# Mutations in an antibody Fv modelled against a FeoA family protein

The target is a FeoA family protein from the TACK group.

Target sequence: MLPLSELKQGSRGRVVSIAAGHGATRRLMEMGLIPGETVEVLSNYFGPVVVRVRGVTFALGRGLASKVLVEVIE

Starting Fv sequence: VH: EVQLVQSGAEVKKPGSSVKVSCKASGGTFSKSIISWVRQAPGQGLEWMGVINIRLDITNYAQKFQGRVTITADESTSTAYMELSSLRSEDTAVYYCARQLDYGDDDHSLYWGQGTLVTVSS VL: NFMLTQPHSVSESPGKTVTISCTRSSGSIITRVVQWYQQRPGSAPTTVIYENSERPSGVPDRFSGSIDSSSNSASLTISGLKTEDEADYYCQSFDVTTNVGVFGGGTKLTVL

Predicted starting complex, target first:
Amino acid sequence: MLPLSELKQGSRGRVVSIAAGHGATRRLMEMGLIPGETVEVLSNYFGPVVVRVRGVTFALGRGLASKVLVEVIE
Amino acid sequence: EVQLVQSGAEVKKPGSSVKVSCKASGGTFSKSIISWVRQAPGQGLEWMGVINIRLDITNYAQKFQGRVTITADESTSTAYMELSSLRSEDTAVYYCARQLDYGDDDHSLYWGQGTLVTVSS
Amino acid sequence: NFMLTQPHSVSESPGKTVTISCTRSSGSIITRVVQWYQQRPGSAPTTVIYENSERPSGVPDRFSGSIDSSSNSASLTISGLKTEDEADYYCQSFDVTTNVGVFGGGTKLTVL
Repeated sequence: MLPLSELKQGSRGRVVSIAAGHGATRRLMEMGLIPGETVEVLSNYFGPVVVRVRGVTFALGRGLASKVLVEVIE
Repeated sequence: EVQLVQSGAEVKKPGSSVKVSCKASGGTFSKSIISWVRQAPGQGLEWMGVINIRLDITNYAQKFQGRVTITADESTSTAYMELSSLRSEDTAVYYCARQLDYGDDDHSLYWGQGTLVTVSS
Repeated sequence: NFMLTQPHSVSESPGKTVTISCTRSSGSIITRVVQWYQQRPGSAPTTVIYENSERPSGVPDRFSGSIDSSSNSASLTISGLKTEDEADYYCQSFDVTTNVGVFGGGTKLTVL
């Protein structure tokens, strides 16, 4: 189990939990980052973590991404 | 406290190269992402390139591809930017900027003081 | 490949509120990862907003950042304007296709 910010580019993870305050948690869940959901990391080397969730692509700052805990799928 | 201290001003001739250093203190240097940004006199900020130090991976703006090299030395906690084939339009203040990967308090970008590079014939 | 467009200058009186826009030319601002920098004359930039709306330690809460998807723009709002806020302000985001940083052209804020 590791922060989403630590997933390698091209990897997929399953959201386990969000270790954030209620406001940040609500925002992340509105983006579809909810426990059990699959997230694919598209870019993660130089700044924002770019992910795809249910076919929707968006970016997270590394700070916010570090609060999303995932298990690596592949 | 996070600090970035850059090397001193340089005067260069067209066609030469310059290597600017950026010594970091505070935080864990190897977990840093360091960008290089320049500002020509009276102009805005222009992004040049970046290094992810832990992964030793760089990326450069297309304008500078082939002329810029960004490196880091973990043993001295120092990043470098080398710009070759200098032209008068390369006269600018060159900044390094450091983003820490983690922190309990503050994930903001920290800026060096800037290094003036003057290219004159 | 996108551009960030800022107004060239804005002005407002002390005590009032100013908003500086940063509009993305193509693709959605769904990144929601916009940085804002303040640069006083002769000085290096300093960060006033990171990750869209977060304030670094020491930045007063009268500085706020937001994202508006309908206009595809980010905004820096400074309330209770002080003369010391007179500076150039730059937005920045990353082009996730090419992994390069993109700066807005900068906005000169004049406090009357």

All structures and shifts in binding described here are computed predictions, and none has been checked by experiment.

## CDR-H2 and the VL contact surface

Design 1 makes VH I57N and N59Y (numbering is sequential along each chain). In the starting Fv, the first incumbent, VH Ile57 lies against target Tyr45 and Phe46, and VH Asn59 also meets Phe46. The design underperforms in silico and is dropped. No reliable binding geometry emerges, so the cause is uncertain, though a polar asparagine may cover the aromatic rings less well than isoleucine.

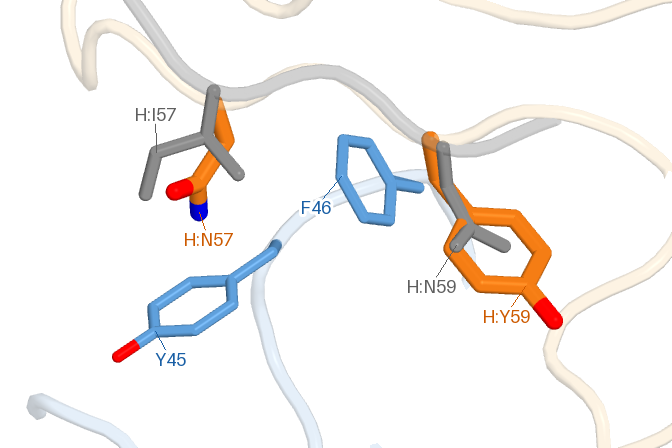
VH I57N and N59Y overlaid on the incumbent's pose near target Tyr45 and Phe46, with old side chains gray, new ones orange and target residues blue. Throughout, dashed lines are the polar contacts of just the one model drawn; a bond that most other predictions lack is treated as absent in the text.

Design 2 combines VL E51R, V96L and N99D. VL Glu51 touches target Gly61 and hydrogen-bonds to the backbone of Gly63 and Leu64, while VL Val96 and Asn99 meet target Val50 and Phe46, respectively. This design comes out far behind in the prediction and cannot be placed with confidence. One plausible cause is that arginine cannot accept hydrogen bonds from backbone amides as glutamate can.

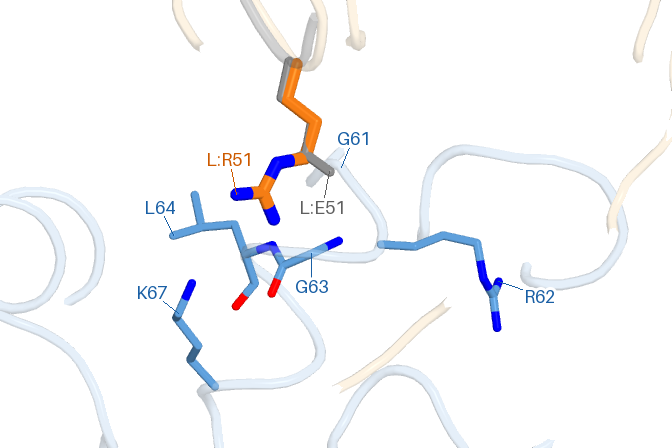
VL E51R overlaid on the incumbent's pose, with target Gly61 to Leu64 and Lys67.

Design 3 lengthens the amide beside target Phe46 through VL N99Q. Predicted binding is essentially unchanged, and the incumbent stays. Glutamine touches the same ring, suggesting that the extra methylene fits but adds little.

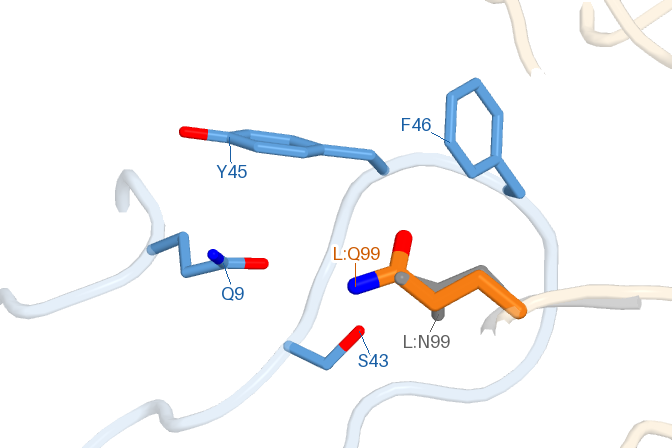
VL N99Q with target Gln9, Ser43, Tyr45 and Phe46.

Design 4 carries VL R32D, V33I and F94I. VL Arg32 has no stable contact, VL Val33 rests on target Leu60 and Gly61, and VL Phe94 on target Pro48. The design ties in silico and is not kept. All the new side chains reach target Pro48, the aspartate only marginally. VL Ile33 retains target Gly61, and VL Ile94 adds target Phe46 and Gly47. VH Leu55 leaves target Tyr45, however, so gains and losses may cancel.

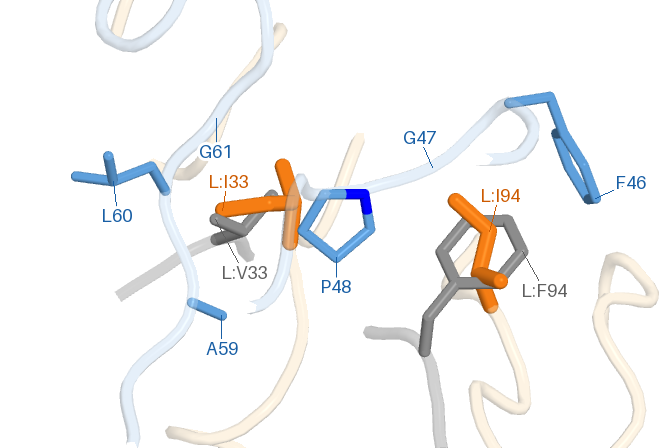
VL V33I and F94I with target Phe46 to Pro48 and Ala59 to Gly61.

## CDR-L1, CDR-H3 and the target strand

Design 5 pairs VH G103S with VL T31R. The glycine has no lasting contact, and the threonine only grazes target Ala59. The pair outperforms in silico and becomes the incumbent. VL Arg31 lies along target Val56 and Phe58, and its backbone hydrogen-bonds to that of target Ala59, while VH Ser103 remains unengaged. Closer pairing with the target strand is the likelier explanation, although the mutations are not tested separately.

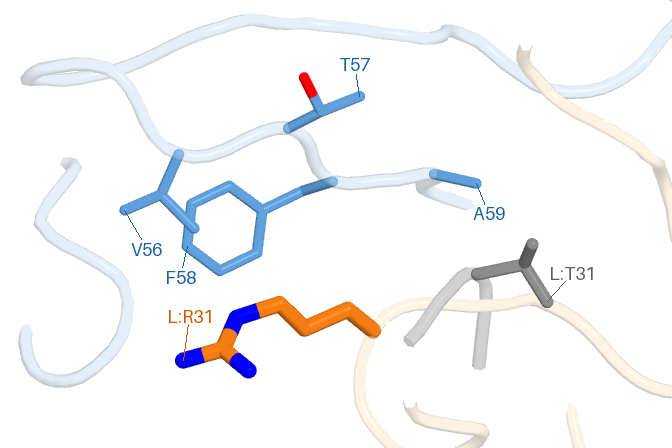
VL T31R with target Val56 to Ala59.

Design 6 makes VH D101L with VL R31N and N99Q. VH Asp101 forms a salt bridge with target Arg62, VL Arg31 holds the strand, and VL Asn99 now hydrogen-bonds to target Ser43 beside Phe46. The prediction is about level, leaving the incumbent in place. VH Leu101 lies against target Arg62 and bonds to it through the backbone. VL Asn31 touches target Met31 and Phe58, and the bonds to target Ala59 and Ser43 survive. The salt bridge therefore appears replaceable.

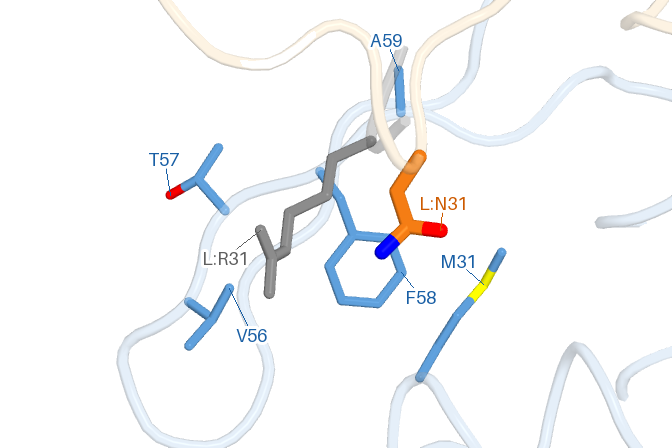
VL R31N with target Met31 and Val56 to Ala59.

Design 7 introduces VL V33M and F94L, where valine contacts target Ala59 and Leu60 and phenylalanine contacts target Pro48. It is a poorer predicted binder and is set aside. With no dependable model of the complex, the reason is tentative: methionine may be too long for its site, or leucine may cover the proline poorly.

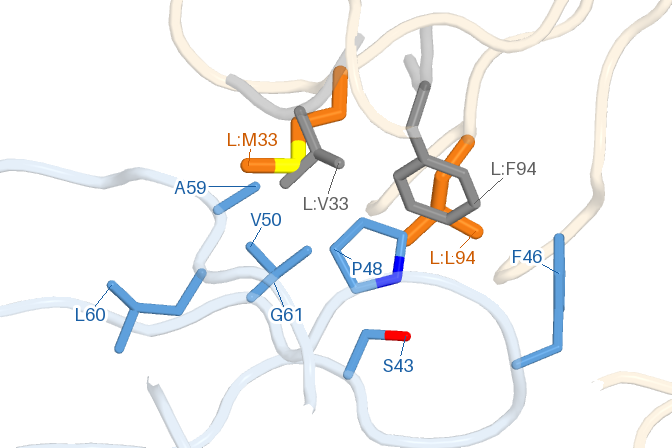
VL V33M and F94L among target residues including Pro48, Ala59 and Leu60.

Design 8 makes VL V33T and N99R, altering the same valine and the asparagine beside target Ser43 and Phe46. These mutations are expected to hurt substantially and are discarded. The binding geometry is again unresolved. Threonine may put a hydroxyl into a nonpolar contact, and arginine may be too bulky to replace the amide.

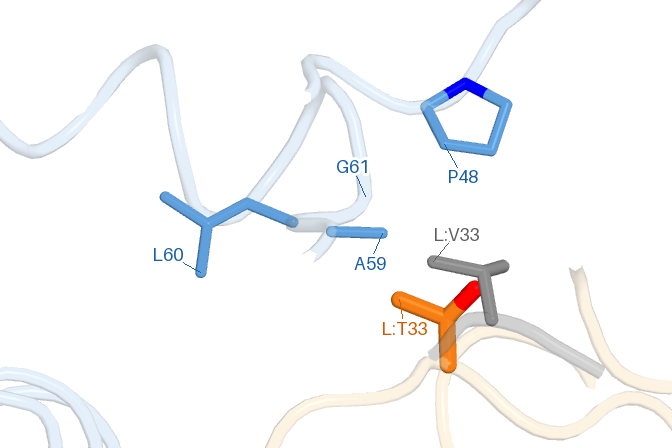
VL V33T with target Pro48 and Ala59 to Gly61.

Design 9 joins VH D101L to VL R31P and R32L. VH Asp101 pairs with target Arg62, VL Arg31 engages target Val56, Phe58 and Ala59, and VL Arg32 only brushes that strand. The design comes out ahead in the prediction and is carried forward. VL Pro31 keeps target Phe58 and the Ala59 bond, while VL Leu32 makes no persistent contact. VH Leu101 behaves as in design 6, and VH His107 moves from target Gly63 to Arg62. Shedding positive charge near an arginine-rich target may help, but no single mutation can be credited.

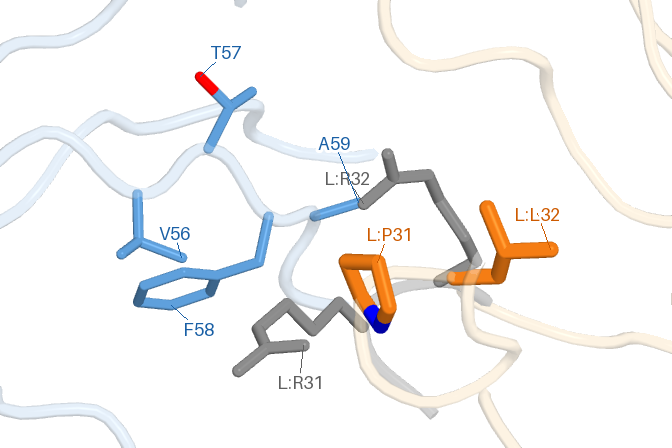
VL R31P and R32L with target Val56 to Ala59.

## Around target Phe46 and Gly61

Design 10 makes VH V50A and VL V33P. VH Val50 supports target Phe46, and VL Val33 now sits among target Pro48, Ala59, Leu60 and Gly61. The design underperforms by a wide margin in silico and is dropped. Alanine still reaches target Phe46, but proline retains only target Pro48 and Gly61, and the backbone bonds from VL Pro31 to target Ala59 and from VH Leu101 to target Arg62 disappear. Proline here may distort CDR-L1 and loosen the strand pairing.

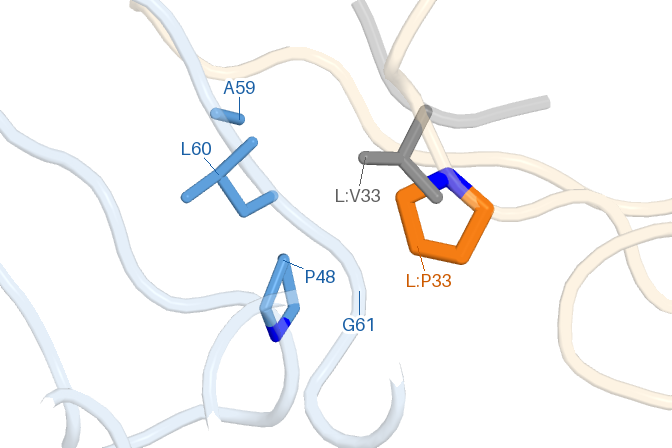
VL V33P with target Pro48 and Ala59 to Gly61.

Design 11 tests VH D105E at a CDR-H3 position with no regular target contact. The mutation is expected to be neutral and is not adopted. Glutamate is equally unengaged and keeps the charge, which probably explains the tie.

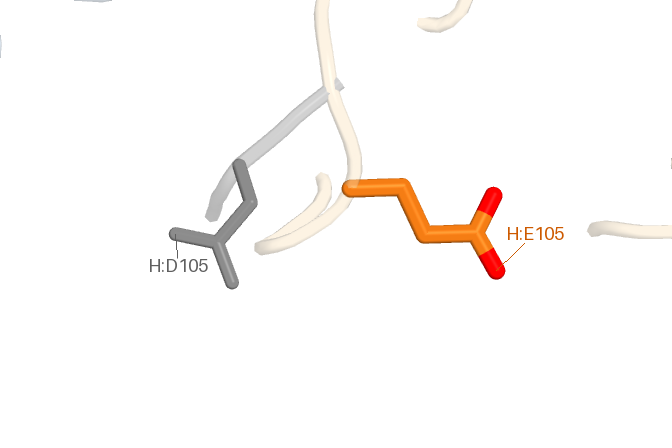
VH D105E, with no target residue near enough to draw.

Design 12 combines VH I33P and L55I with VL E51D. VH Ile33 and Leu55 touch target Phe46 and Tyr45, respectively, and VL Glu51 rests on target Gly61 while bonding to the backbone of Arg62 and Gly63. The result is a much poorer predicted binder, so the incumbent stays. The aromatic contacts persist, but the Fv shifts: VL Asp51 bonds to the target Leu64 backbone instead, VH Leu101 loses its bond to target Arg62, and VH His107 leaves that residue. The shorter acid may drive this movement, which a new salt bridge from VL Glu54 to target Arg27 does not offset.

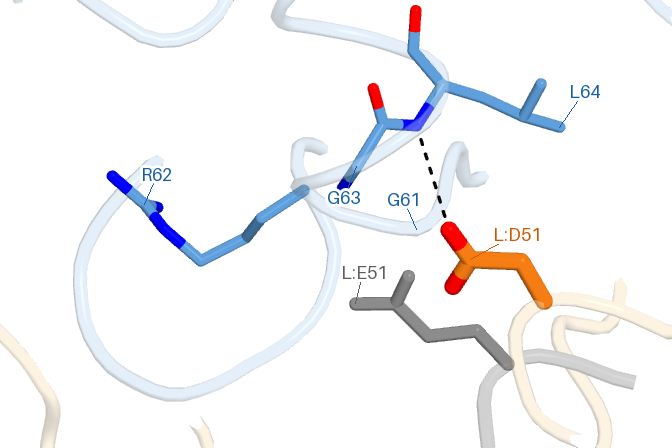
VL E51D with target Gly61 to Leu64.

Design 13 carries VH N59Y with VL V33M and N99L. The original residues respectively touch target Phe46, fill the site between target Pro48 and Leu60, and hydrogen-bond to target Ser43. It comes out behind in the prediction and is not kept. VH Tyr59 reaches target Tyr45 and Phe46, and VL Leu99 meets the latter, but VL Met33 loses target Pro48. The hydrogen bonds to target Ser43 and Gly63 also go, perhaps outweighing the added packing and a new bond from VH Gln99 to the target Gly47 backbone.

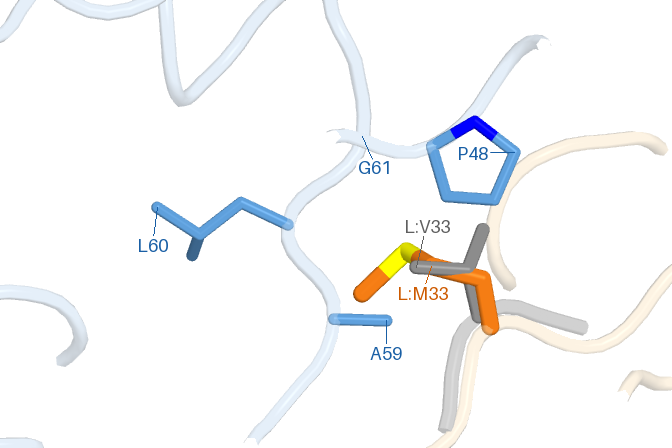
VL V33M with target Pro48 and Ala59 to Gly61.

Design 14 makes VH I57K, over target Tyr45 and Phe46, and VL V33I, between target Pro48 and the Ala59 to Gly61 stretch. It draws level in silico, and the incumbent remains. Lysine keeps both rings, presumably through its aliphatic stem. Isoleucine keeps its neighbours except target Ala59, and VH Leu101 loses its bond to target Arg62. The branched, nonpolar shape shared with valine may be why isoleucine is tolerated.

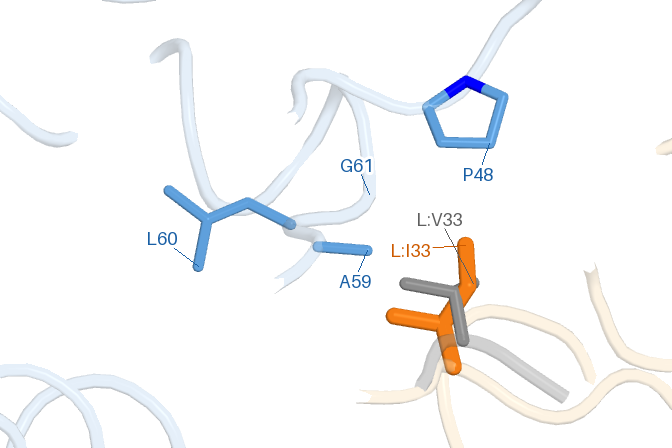
VL V33I with target Pro48 and Ala59 to Gly61.

## CDR-L1 and the CDR3 loops

Design 15 makes only VL P31N, replacing a proline that touches target Phe58 and pairs with the Ala59 backbone. It is a better predicted binder and takes over as incumbent. Asparagine makes the same contacts, so these do not explain the gain. The result does suggest that design 9 owed its advantage over design 6 to something other than proline.

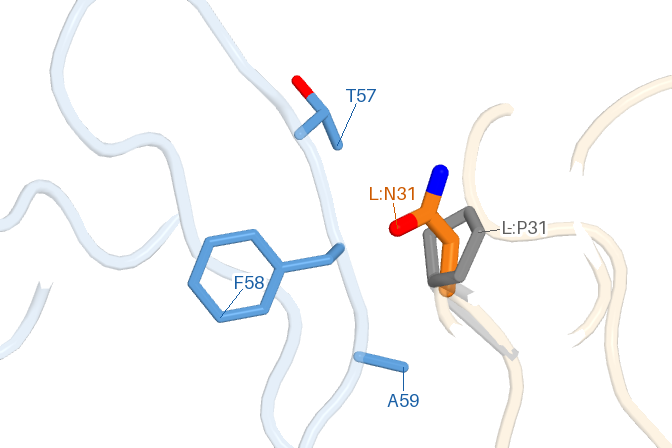
VL P31N with target Thr57, Phe58 and Ala59.

Design 16 brings together VH H107S, VL T98L and VL N99Q. VH His107 leans on target Arg62, VL Thr98 has no consistent partner, and VL Asn99 engages target Ser43 and Phe46. The set is expected to hurt and is discarded. Glutamine preserves the asparagine's contacts, while neither serine nor leucine engages the target. Since VL N99Q was neutral alone, losing the histidine contact is a likely cause.

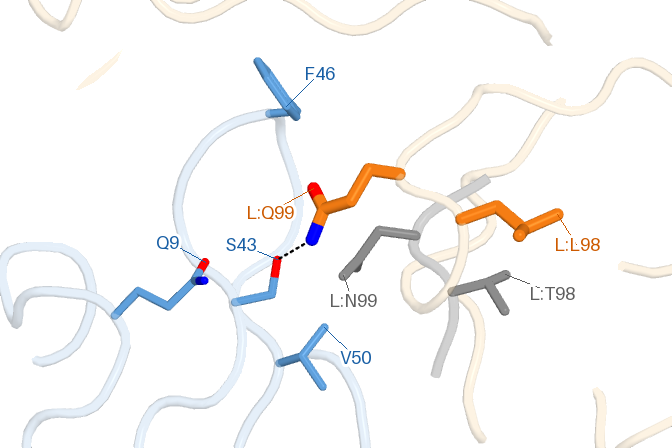
VL N99Q and T98L with target Gln9, Ser43, Phe46 and Val50.

Design 17 pairs VH L100F with VL I30V. The leucine lacks a stable contact, and the isoleucine just skims target Met31. The design outperforms the incumbent in silico and replaces it. Neither new residue engages the target more than its predecessor, although VL Val96 gains target Thr57. The contacts offer little explanation, and an indirect effect on loop shape is possible.

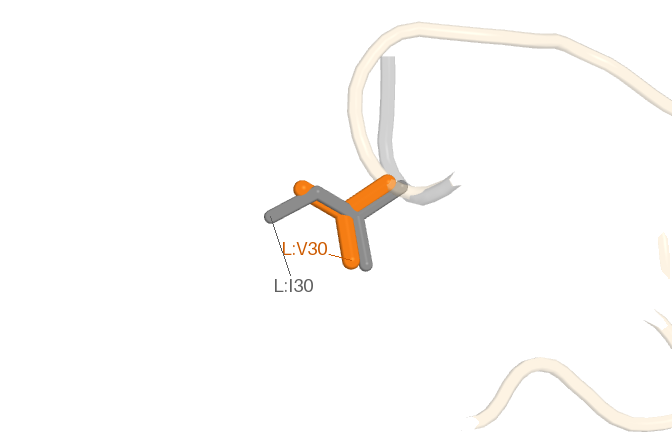
VL I30V, with no target residue near enough to draw.

Design 18 makes VH I33N with VL N31Y and L32I. VH Ile33 touches target Phe46, VL Asn31 holds target Phe58 and Ala59, and VL Leu32 grazes the latter. The design comes out ahead in the prediction and is kept. VH Asn33 retains target Phe46 and adds a hydrogen bond to the Tyr45 backbone. VL Tyr31 covers target Val56 and Phe58 with the Ala59 bond intact, while VL Ile32 stays marginal. Both the added bond and broader coverage of the nonpolar strand may contribute.

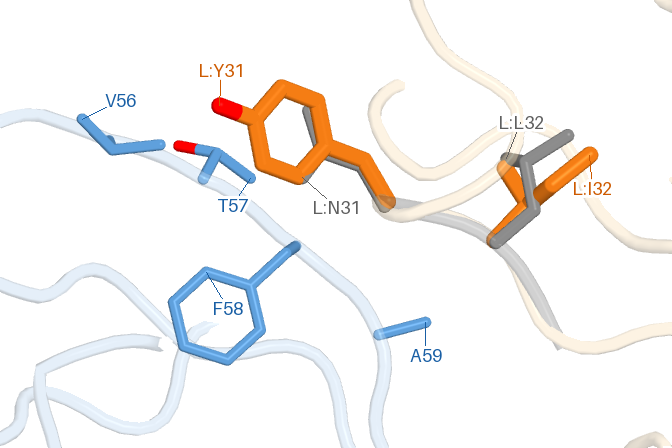
VL N31Y and L32I with target Val56 to Ala59.

## The whole interface

Design 18 is the best overall and a far better predicted binder than the starting Fv. It differs from the start by VH I33N, L100F, D101L and G103S, and by VL I30V, T31Y and R32I.

Final Fv sequence: VH: EVQLVQSGAEVKKPGSSVKVSCKASGGTFSKSNISWVRQAPGQGLEWMGVINIRLDITNYAQKFQGRVTITADESTSTAYMELSSLRSEDTAVYYCARQFLYSDDDHSLYWGQGTLVTVSS VL: NFMLTQPHSVSESPGKTVTISCTRSSGSIVYIVVQWYQQRPGSAPTTVIYENSERPSGVPDRFSGSIDSSSNSASLTISGLKTEDEADYYCQSFDVTTNVGVFGGGTKLTVL

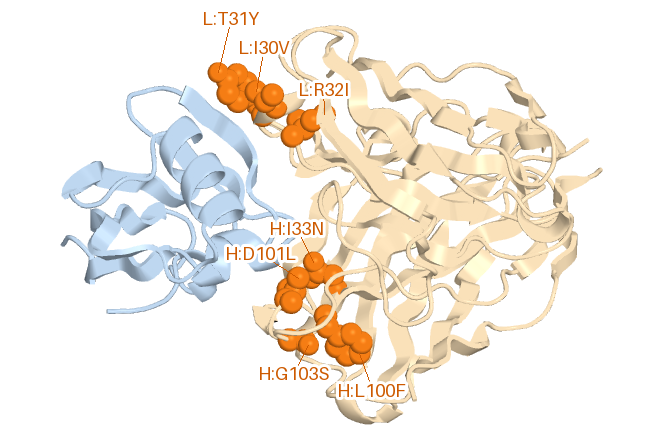
The final complex, with the target pale blue, the Fv pale orange and side chains that differ from the start as orange spheres.

The predictions favor enclosing target Tyr45 and Phe46 with aliphatic surface from VH Val50, Leu55 and Ile57, flanked by VH Asn59, while VH Asn33 and Asn52 bond to the target backbone. Along the target strand, they favor backbone pairing between VL position 31 and target Ala59, with a side chain such as tyrosine covering target Val56 and Phe58. VL position 33 suits valine or isoleucine, and nonpolar VL Phe94 and Val96 meet target Pro48 and the strand.

On the polar side, the favored designs keep VL Glu51 at the backbone of target Arg62 and Gly63, and an amide at VL position 99 for target Ser43. VH Leu101 and His107 lie against target Arg62 with no apparent need for a salt bridge.

The predictions disfavor designs with methionine, threonine or proline at VL position 33, a charged residue or leucine at VL position 99, tyrosine at VH position 59, or replacement of VL Glu51 or VH His107. Each of these comes only alongside other mutations, so its individual cost remains an inference.